User: Which surface of the NlpE_C domain-containing protein from Heligmosomoides polygyrus does this 64-residue minibinder cover?

Target: MIFRICLLLSAVACYTSAASFHRSTLVASFHKRTEKEGSKVSLTPLIPGQTIWERVRFHGAAIEFIKRCGPGETGLHCTQFVRKDTLQAAKPESIAYVDKDGHLVLNPMKATDVGKYYNGISQATKITDISYHLDKRPYTYLQVKK

Starting binder: YSEEEMIEELFDEYIAEFRLQGIPNPEVTPEDITEVRIDGDDVYLRLDGFTLVLEPDGATIFLN

Predicted complex (target, then binder):
């Protein structure tokens, strides 16, 4: 918060301007999709064979997920988006599934489905006793037509 | 997006995911960042008790 430290003393963050960002670290890797409410929306997996989709919808902060479950696998997440922290059904409800090719299908798309959609699950990797790493994930930025 | 807006968005997203996975769970916001340092492609975001490093391929949290 060097920007914010300067803001607390004056109006604008003050010293990151000398070290401008010119690398891909701050470039989001995403596709935009703008779709009509009520249409069938199919999001293409970015990682072949991946069976899990996560999302963060614009109306909330919860991470939600859905999975194409295999034989013998059970859980609410097999047939609907659930909250990752509680495993309870995501609200507002979506009409969604993951097909055998890994596409996330929203049919029909609701206006409340808008958000960031990630193919796959995030897992932190322990690097040392005091450090952990999360990989960057590309996402689909799903919006509704005005 | 400004650089500051992107840093704050990435900070919030990575901190929330680390917290969800039970990796020390400080209650912080971007306003708690005390220093921003850039070293090549890496952005070091220092806080009291840990550092979040934004990298081209993700983020690393260092617990002090």
């Amino acid at each position: 918060m060097i920007f914010r430290i300067c803001l607390l003393l004056s109006a604008v963050a003050c010293y990151t301007s000398a070290a401008s960002f010119h690398r891909s670290t701050l470039v989001a890797s995403f596709h935009k999709r703008t779709e009509k409410e009520g249409s069938k929306v199919s999001l293409t997996p970015l990682i072949p064979g991946q069976t899990i989709w996560e999302r963060v919808r614009f109306h909330g902060a919860a991470i939600e997920f859905i999975k194409r479950c295999g034989p013998g696998e059970t859980g609410l997440h097999c047939t609907q988006f659930v909250r990752k922290d509680t495993l309870q059904a995501a609200k507002p409800e979506s009409i969604a599934y993951v097909d055998k090719d890994g596409h996330l299908v929203l049919n029909p798309m609701k206006a409340t489905d808008v958000g960031k959609y990630y193919n796959g699950i995030s897992q932190a990797t322990k690097i040392t006793d005091i450090s952990y790493h999360l990989d960057k994930r590309p996402y689909t930025y799903l919006q509704v037509k005005k | 997006y400004s650089e500051e807006e992107m840093i704050e968005e990435l900070f919030d997203e990575y901190i929330a995911e680390f917290r969800l996975q039970g990796i020390p769970n400080p209650e912080v916001t971007p306003e708690d960042i005390t220093e921003v340092r850039i070293d090549g492609d890496d952005v070091y975001l220092r806080l009291d008790g840990f550092t979040l490093v934004l990298e081209p391929d993700g983020a690393t949290i260092f617990l002090n």

Advisor: It covers an exposed strand edge and the surface beside it. The binder's fourth strand and the preceding loop pair with the backbone of target Ile130 to Lys136. Its first helix lies across target Leu26, Ile63, Ala124, Tyr132 and Leu134 and forms salt bridges with target Lys116. All structures and effects on binding here are computed estimates, untested by experiment.

User: What does Pro30→Tyr/Gly58→Gln do to the binder?

Advisor: The design ranks far worse than the start, which remains the incumbent, the best so far. Binder Pro30 only grazes target Met1, while Gly58 sits in a loop beside target His133 to Lys136. The mutant cannot be placed reliably, so its contacts are unknown. Glycine may allow a backbone shape needed for strand pairing, but either mutation could be responsible.

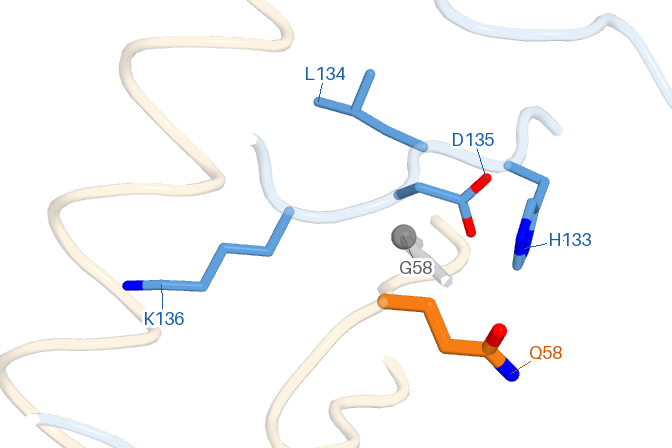
Gly58→Gln is shown near target His133 to Lys136, with the old side chain gray, the new one orange and target residues blue. Only one of the repeated predictions is pictured each time, with dashes for its possible hydrogen bonds; the description keeps to bonds found in a majority of the models.

User: How about Glu8→Leu/Val36→Ile?

Advisor: It ranks about level, so the incumbent stays. Leucine gives up the helix's salt bridge from Glu8 to target Arg4 and finds no steady partner. In the first strand, position 36 trades a faint contact with target Tyr15 for one with Ile5. That salt bridge appears dispensable here.

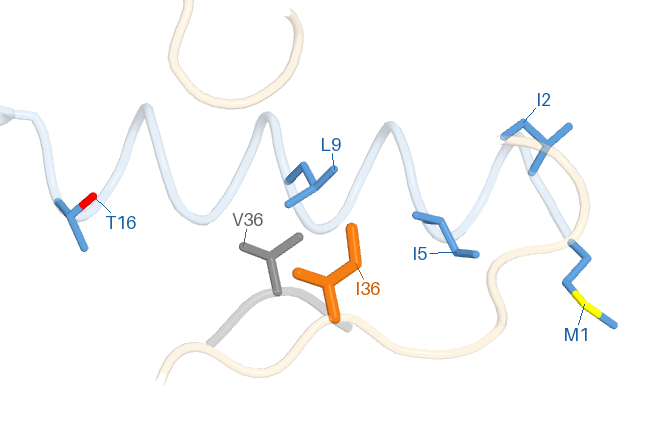
Val36→Ile is shown with target Met1, Ile2, Ile5, Leu9 and Thr16.

User: And Leu20→Trp/Gly58→Leu?

Advisor: The modelled interface deteriorates, and neither mutation is kept. Helix residue Leu20 rests on target Ile63, whereas tryptophan lies against Lys84 and Asp85. Position 58 still only skims the target. The binder shifts, gaining helix contacts with target Val56, Ala61 and Ile63, but losing Leu10's packing on target Leu26 and the hydrogen bonds from Glu55 and Ala59 to target His133. Added bulk at either site may disturb the fit.

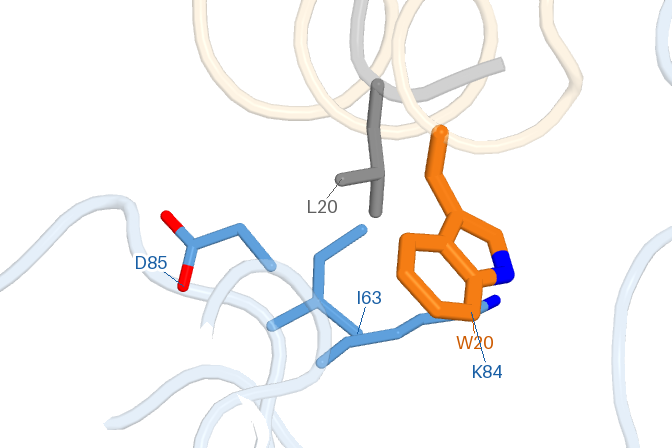
Leu20→Trp is shown with target Ile63, Lys84 and Asp85.

User: What comes of Glu17→Phe/Gln21→Ile/Pro56→Trp?

Advisor: The ranking hardly moves, and the start is retained. On the helix, position 17 leaves target Leu134 for Val56, Ile63, Tyr118 and Ser122. Ile21 still touches target Ala124 but cannot make glutamine's hydrogen bonds to the backbone of Ser122 and Ala124. Loop position 56 stays marginal. New packing may offset lost polar bonds.

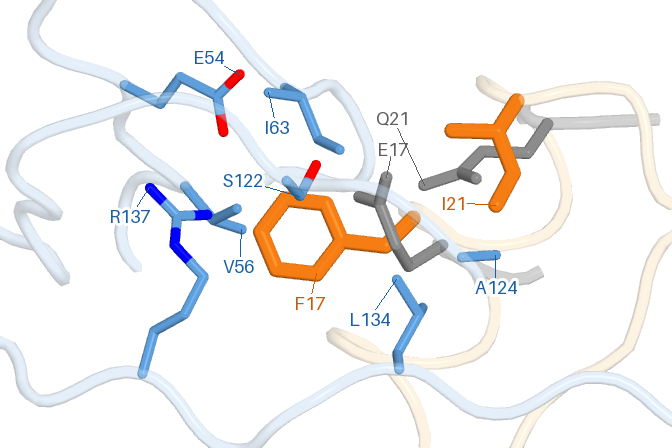
Glu17→Phe/Gln21→Ile is shown with target residues including Val56, Ile63, Ser122, Ala124 and Leu134.

User: What about Ile7→Met/Glu55→Thr?

Advisor: The modelled interface holds steady, and the pair is dropped. Methionine covers target Leu26 from the helix as isoleucine does, a swap of one hydrophobic group for another. In the loop, Thr55 loses glutamate's hydrogen bond to target His133 and merely brushes Thr25, suggesting that bond is not essential.

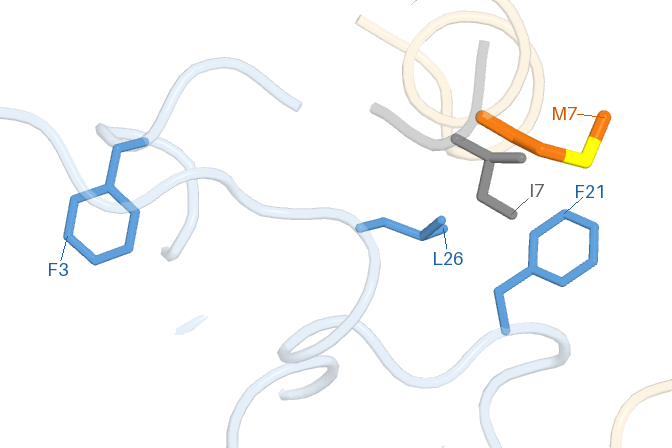
Ile7→Met is shown with target Phe3, Phe21 and Leu26.

User: How does Phe62→Tyr fare?

Advisor: It ranks about the same and is not adopted. Either ring on the fourth strand lies against target Ser131, and the added hydroxyl gains no evident partner.

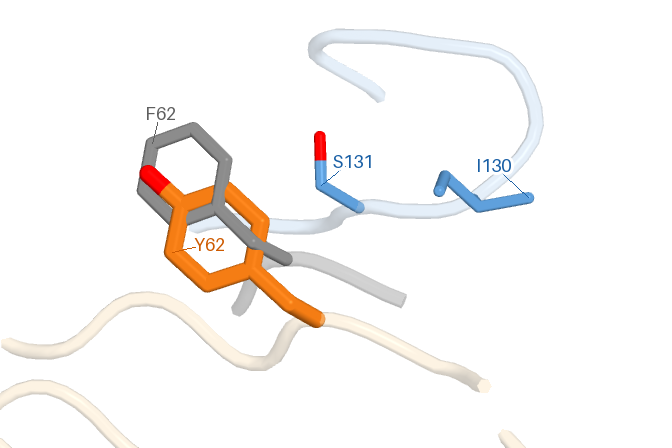
Phe62→Tyr is shown with target Ile130 and Ser131.

User: And Glu35→Asp?

Advisor: There is no real change in rank, so Glu35 stays. Neither acid at this first-strand position keeps contact with the target, so shortening it probably has little to disturb.

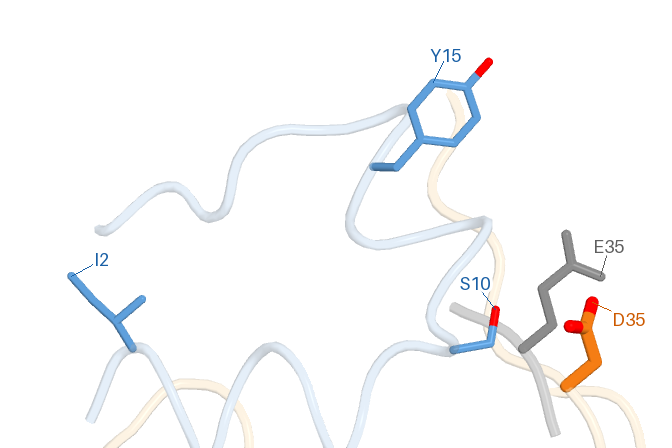
Glu35→Asp is shown with target Ile2, Ser10 and Tyr15.

User: What about Glu35→Ala?

Advisor: This also ranks alongside the incumbent, which is still the start. Unlike glutamate, alanine lightly touches target Ile5 and Leu9, and binder Ile33 gains packing on that Ile5. These small hydrophobic contacts bring no clear predicted benefit.

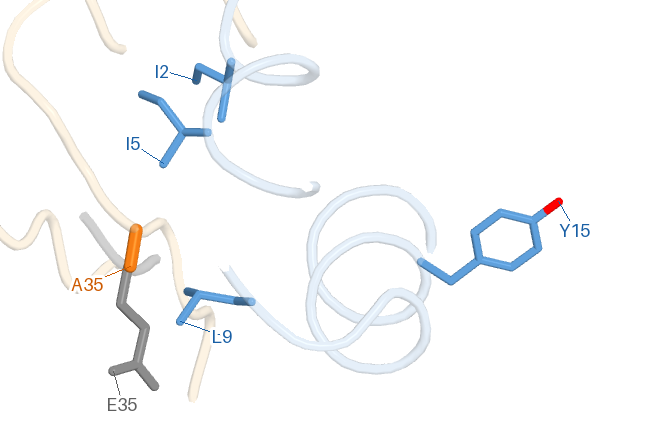
Glu35→Ala is shown with target Ile2, Ile5, Leu9 and Tyr15.

User: What happens with Gln21→Asn?

Advisor: The modelled interface improves, making this the incumbent. Glutamine hydrogen-bonds to the backbone of target Ser122 and Ala124, and asparagine still bonds to both residues with a side chain one carbon shorter. Binder Ile23 gains packing on target Ala124, and binder Leu63 on target Tyr132. The shorter amide plausibly lets the surrounding surfaces settle closer.

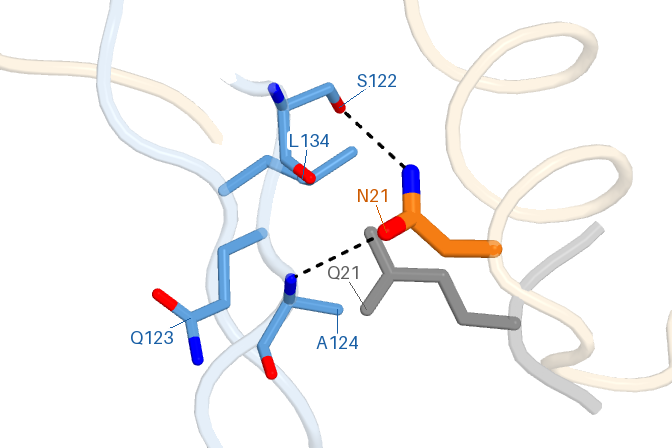
Gln21→Asn is shown with target Ser122, Gln123, Ala124 and Leu134.

User: On that background, what does Leu20→Ala/Ile23→Val/Asp48→Arg do?

Advisor: It ranks better, and all three mutations carry forward. Position 20 moves from target Ala62 and Ile63 to Lys84. Loop residue Val23 keeps target Tyr132 but releases Ala124, while loop position 48 has no steady contact either way. Binder Glu17 and Phe18 now reach target Ile63 and Ala124 respectively, and binder Asp12 hydrogen-bonds to target His59. Smaller side chains may make room for their neighbours, though no single mutation can take the credit.

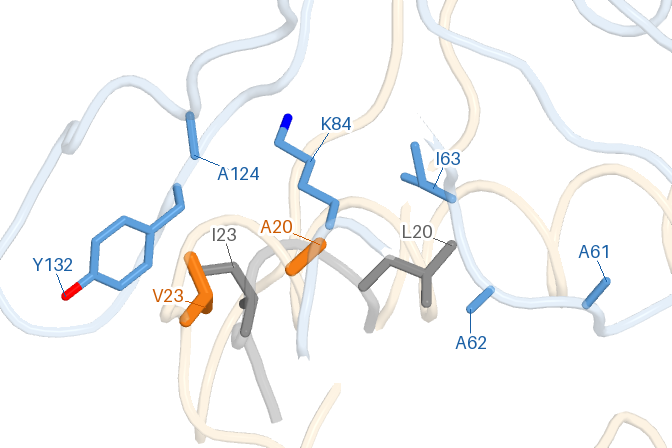
Leu20→Ala/Ile23→Val is shown with target residues including Ala62, Ile63, Lys84, Ala124 and Tyr132.

User: How about Tyr1→Gln/Asp12→Thr?

Advisor: The pair improves the modelled interface and joins the incumbent. Position 1 has no lasting target contact before or after. On the helix, Asp12's hydrogen bond to target His59 gives way to Thr12 packing against target Gly60. A small neutral group may suit the backbone that glycine leaves exposed, but the two mutations are not separated.

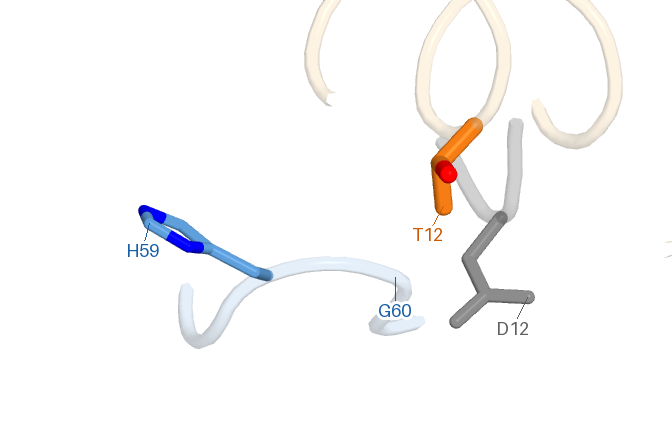
Asp12→Thr is shown with target His59 and Gly60.

User: And Ala16→Thr/Asn21→Arg/Glu55→Asp?

Advisor: The modelled interface deteriorates sharply, so the incumbent stands. Thr16 on the helix meets target Ile63 more fully than alanine does. Arg21 bonds to target Ser122 and forms a salt bridge with Glu54, but loses asparagine's hold on Ala124 and approaches the target's positive Lys84 and Arg137. Asp55 loses the bond to target His133, and binder Glu13 and Glu17 also shed contacts. Arginine's size and charge are plausible causes, although its effect is not isolated.

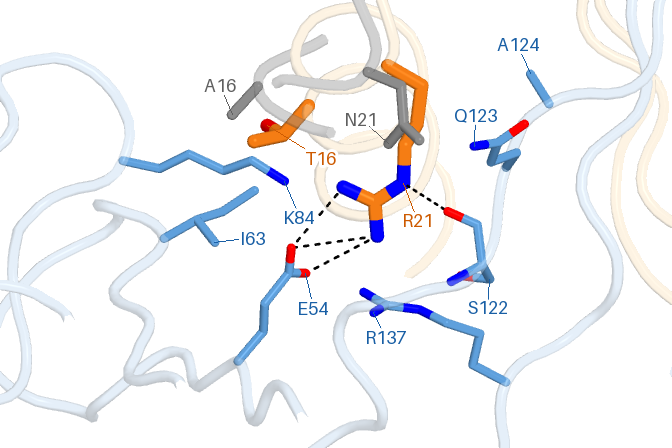
Ala16→Thr/Asn21→Arg is shown with target residues including Glu54, Ile63, Lys84, Ser122 and Arg137.

User: What does Glu9→Lys do?

Advisor: It ranks far worse and is discarded. Glu9 on the helix forms a salt bridge with target Lys116, and lysine puts a positive charge beside that same residue. As this is the only mutation, attraction turning into repulsion is the likely explanation.

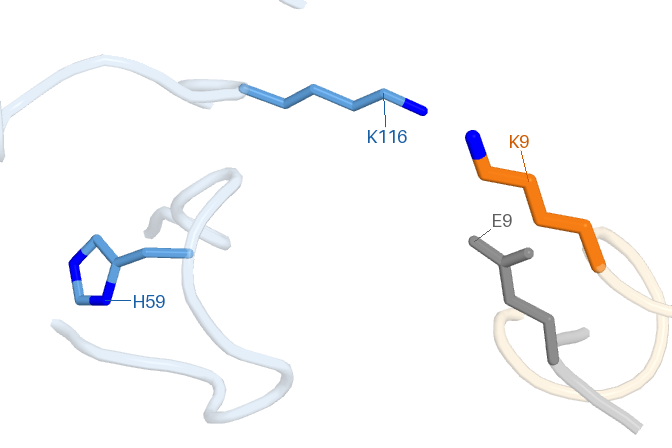
Glu9→Lys is shown with target His59 and Lys116.

User: How does Phe62→Tyr fare on the present incumbent?

Advisor: Again the rank is essentially unchanged, and Phe62 stays. Both rings rest on target Ser131, so the mutations adopted elsewhere seem to create no role for the hydroxyl.

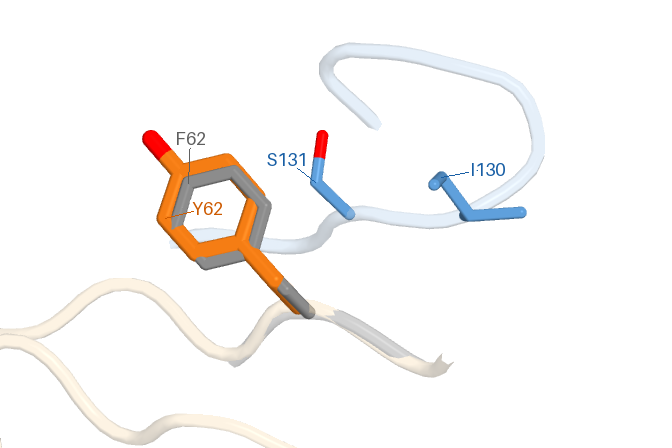
Phe62→Tyr is shown beside target Ile130 and Ser131.

User: What about Pro24→Ile/Gly49→Arg?

Advisor: This design ranks better and becomes the incumbent. Neither loop position holds a steady target contact, before or after. Elsewhere, binder Ala16 gains packing on target Ile63, and binder Glu17 a salt bridge with target Lys84. However, binder Glu17 and Asn21 lose hydrogen bonds to target Ser122, and binder Arg19 nears the like-charged target Arg83. The effect may be indirect, and these mixed contacts do not clearly explain it.

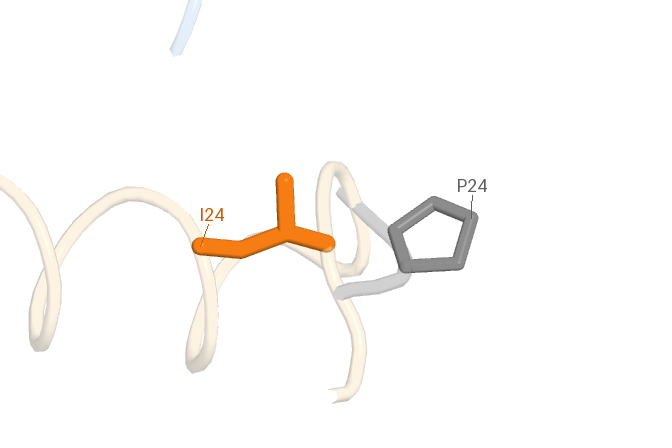
Pro24→Ile is shown with no target residue close enough to draw.

User: And Glu31→Tyr/Thr34→Val/Val36→Phe?

Advisor: It ranks about even, and none is kept. In the loop, Tyr31 loses glutamate's contacts with target Arg4. In the first strand, Val34 loses a glancing touch on target Leu8, and Phe36 leaves valine's packing on target Ile5, Leu8 and Leu9, just grazing Ala13. Since these losses cost little, the target's N-terminal segment probably contributes little to predicted binding.

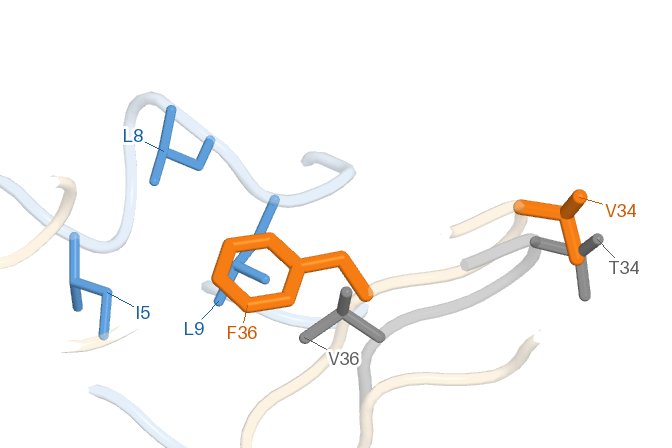
Thr34→Val/Val36→Phe is shown with target Ile5, Leu8 and Leu9.

User: Which design is best overall?

Advisor: It is the incumbent carrying Tyr1→Gln/Asp12→Thr/Leu20→Ala/Gln21→Asn/Ile23→Val/Pro24→Ile/Asp48→Arg/Gly49→Arg. It ranks far better than the start, and its interface is predicted with confidence.

Final binder: QSEEEMIEELFTEYIAEFRANGVINPEVTPEDITEVRIDGDDVYLRLRRFTLVLEPDGATIFLN

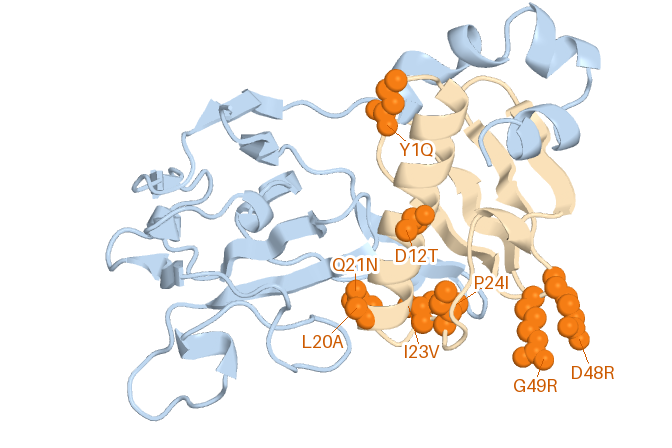
The final complex is shown with the target pale blue, the binder pale orange and side chains that differ from the start as orange spheres.

User: What does this target want from a binder?

Advisor: The predictions favor a strand paired with target Ile130 to Lys136, supplied by binder residues 57 to 63, with a helix packed alongside. Binder Tyr14, Phe18, Val23 and Ile61 give hydrophobic cover to target Tyr132 and Leu134, while binder Met6, Ile7 and Leu10 cover target Leu26. Most of these roles are inferred from contacts alone. Position 62 accepts phenylalanine or tyrosine.

On the helix, the predictions favor acidic residues at 9 and 13 near target Lys116, with Glu13 holding the salt bridge in the final model, and a short amide at 21 against target Ala124. Small side chains at 12, 20 and 23 are favored too, though only as parts of combined mutations.

They argue most directly against a positive charge at binder position 9 and, less certainly, against arginine at 21 or bulky replacements for Gly58. Reworking contacts with the target's N-terminal segment offers little predicted gain.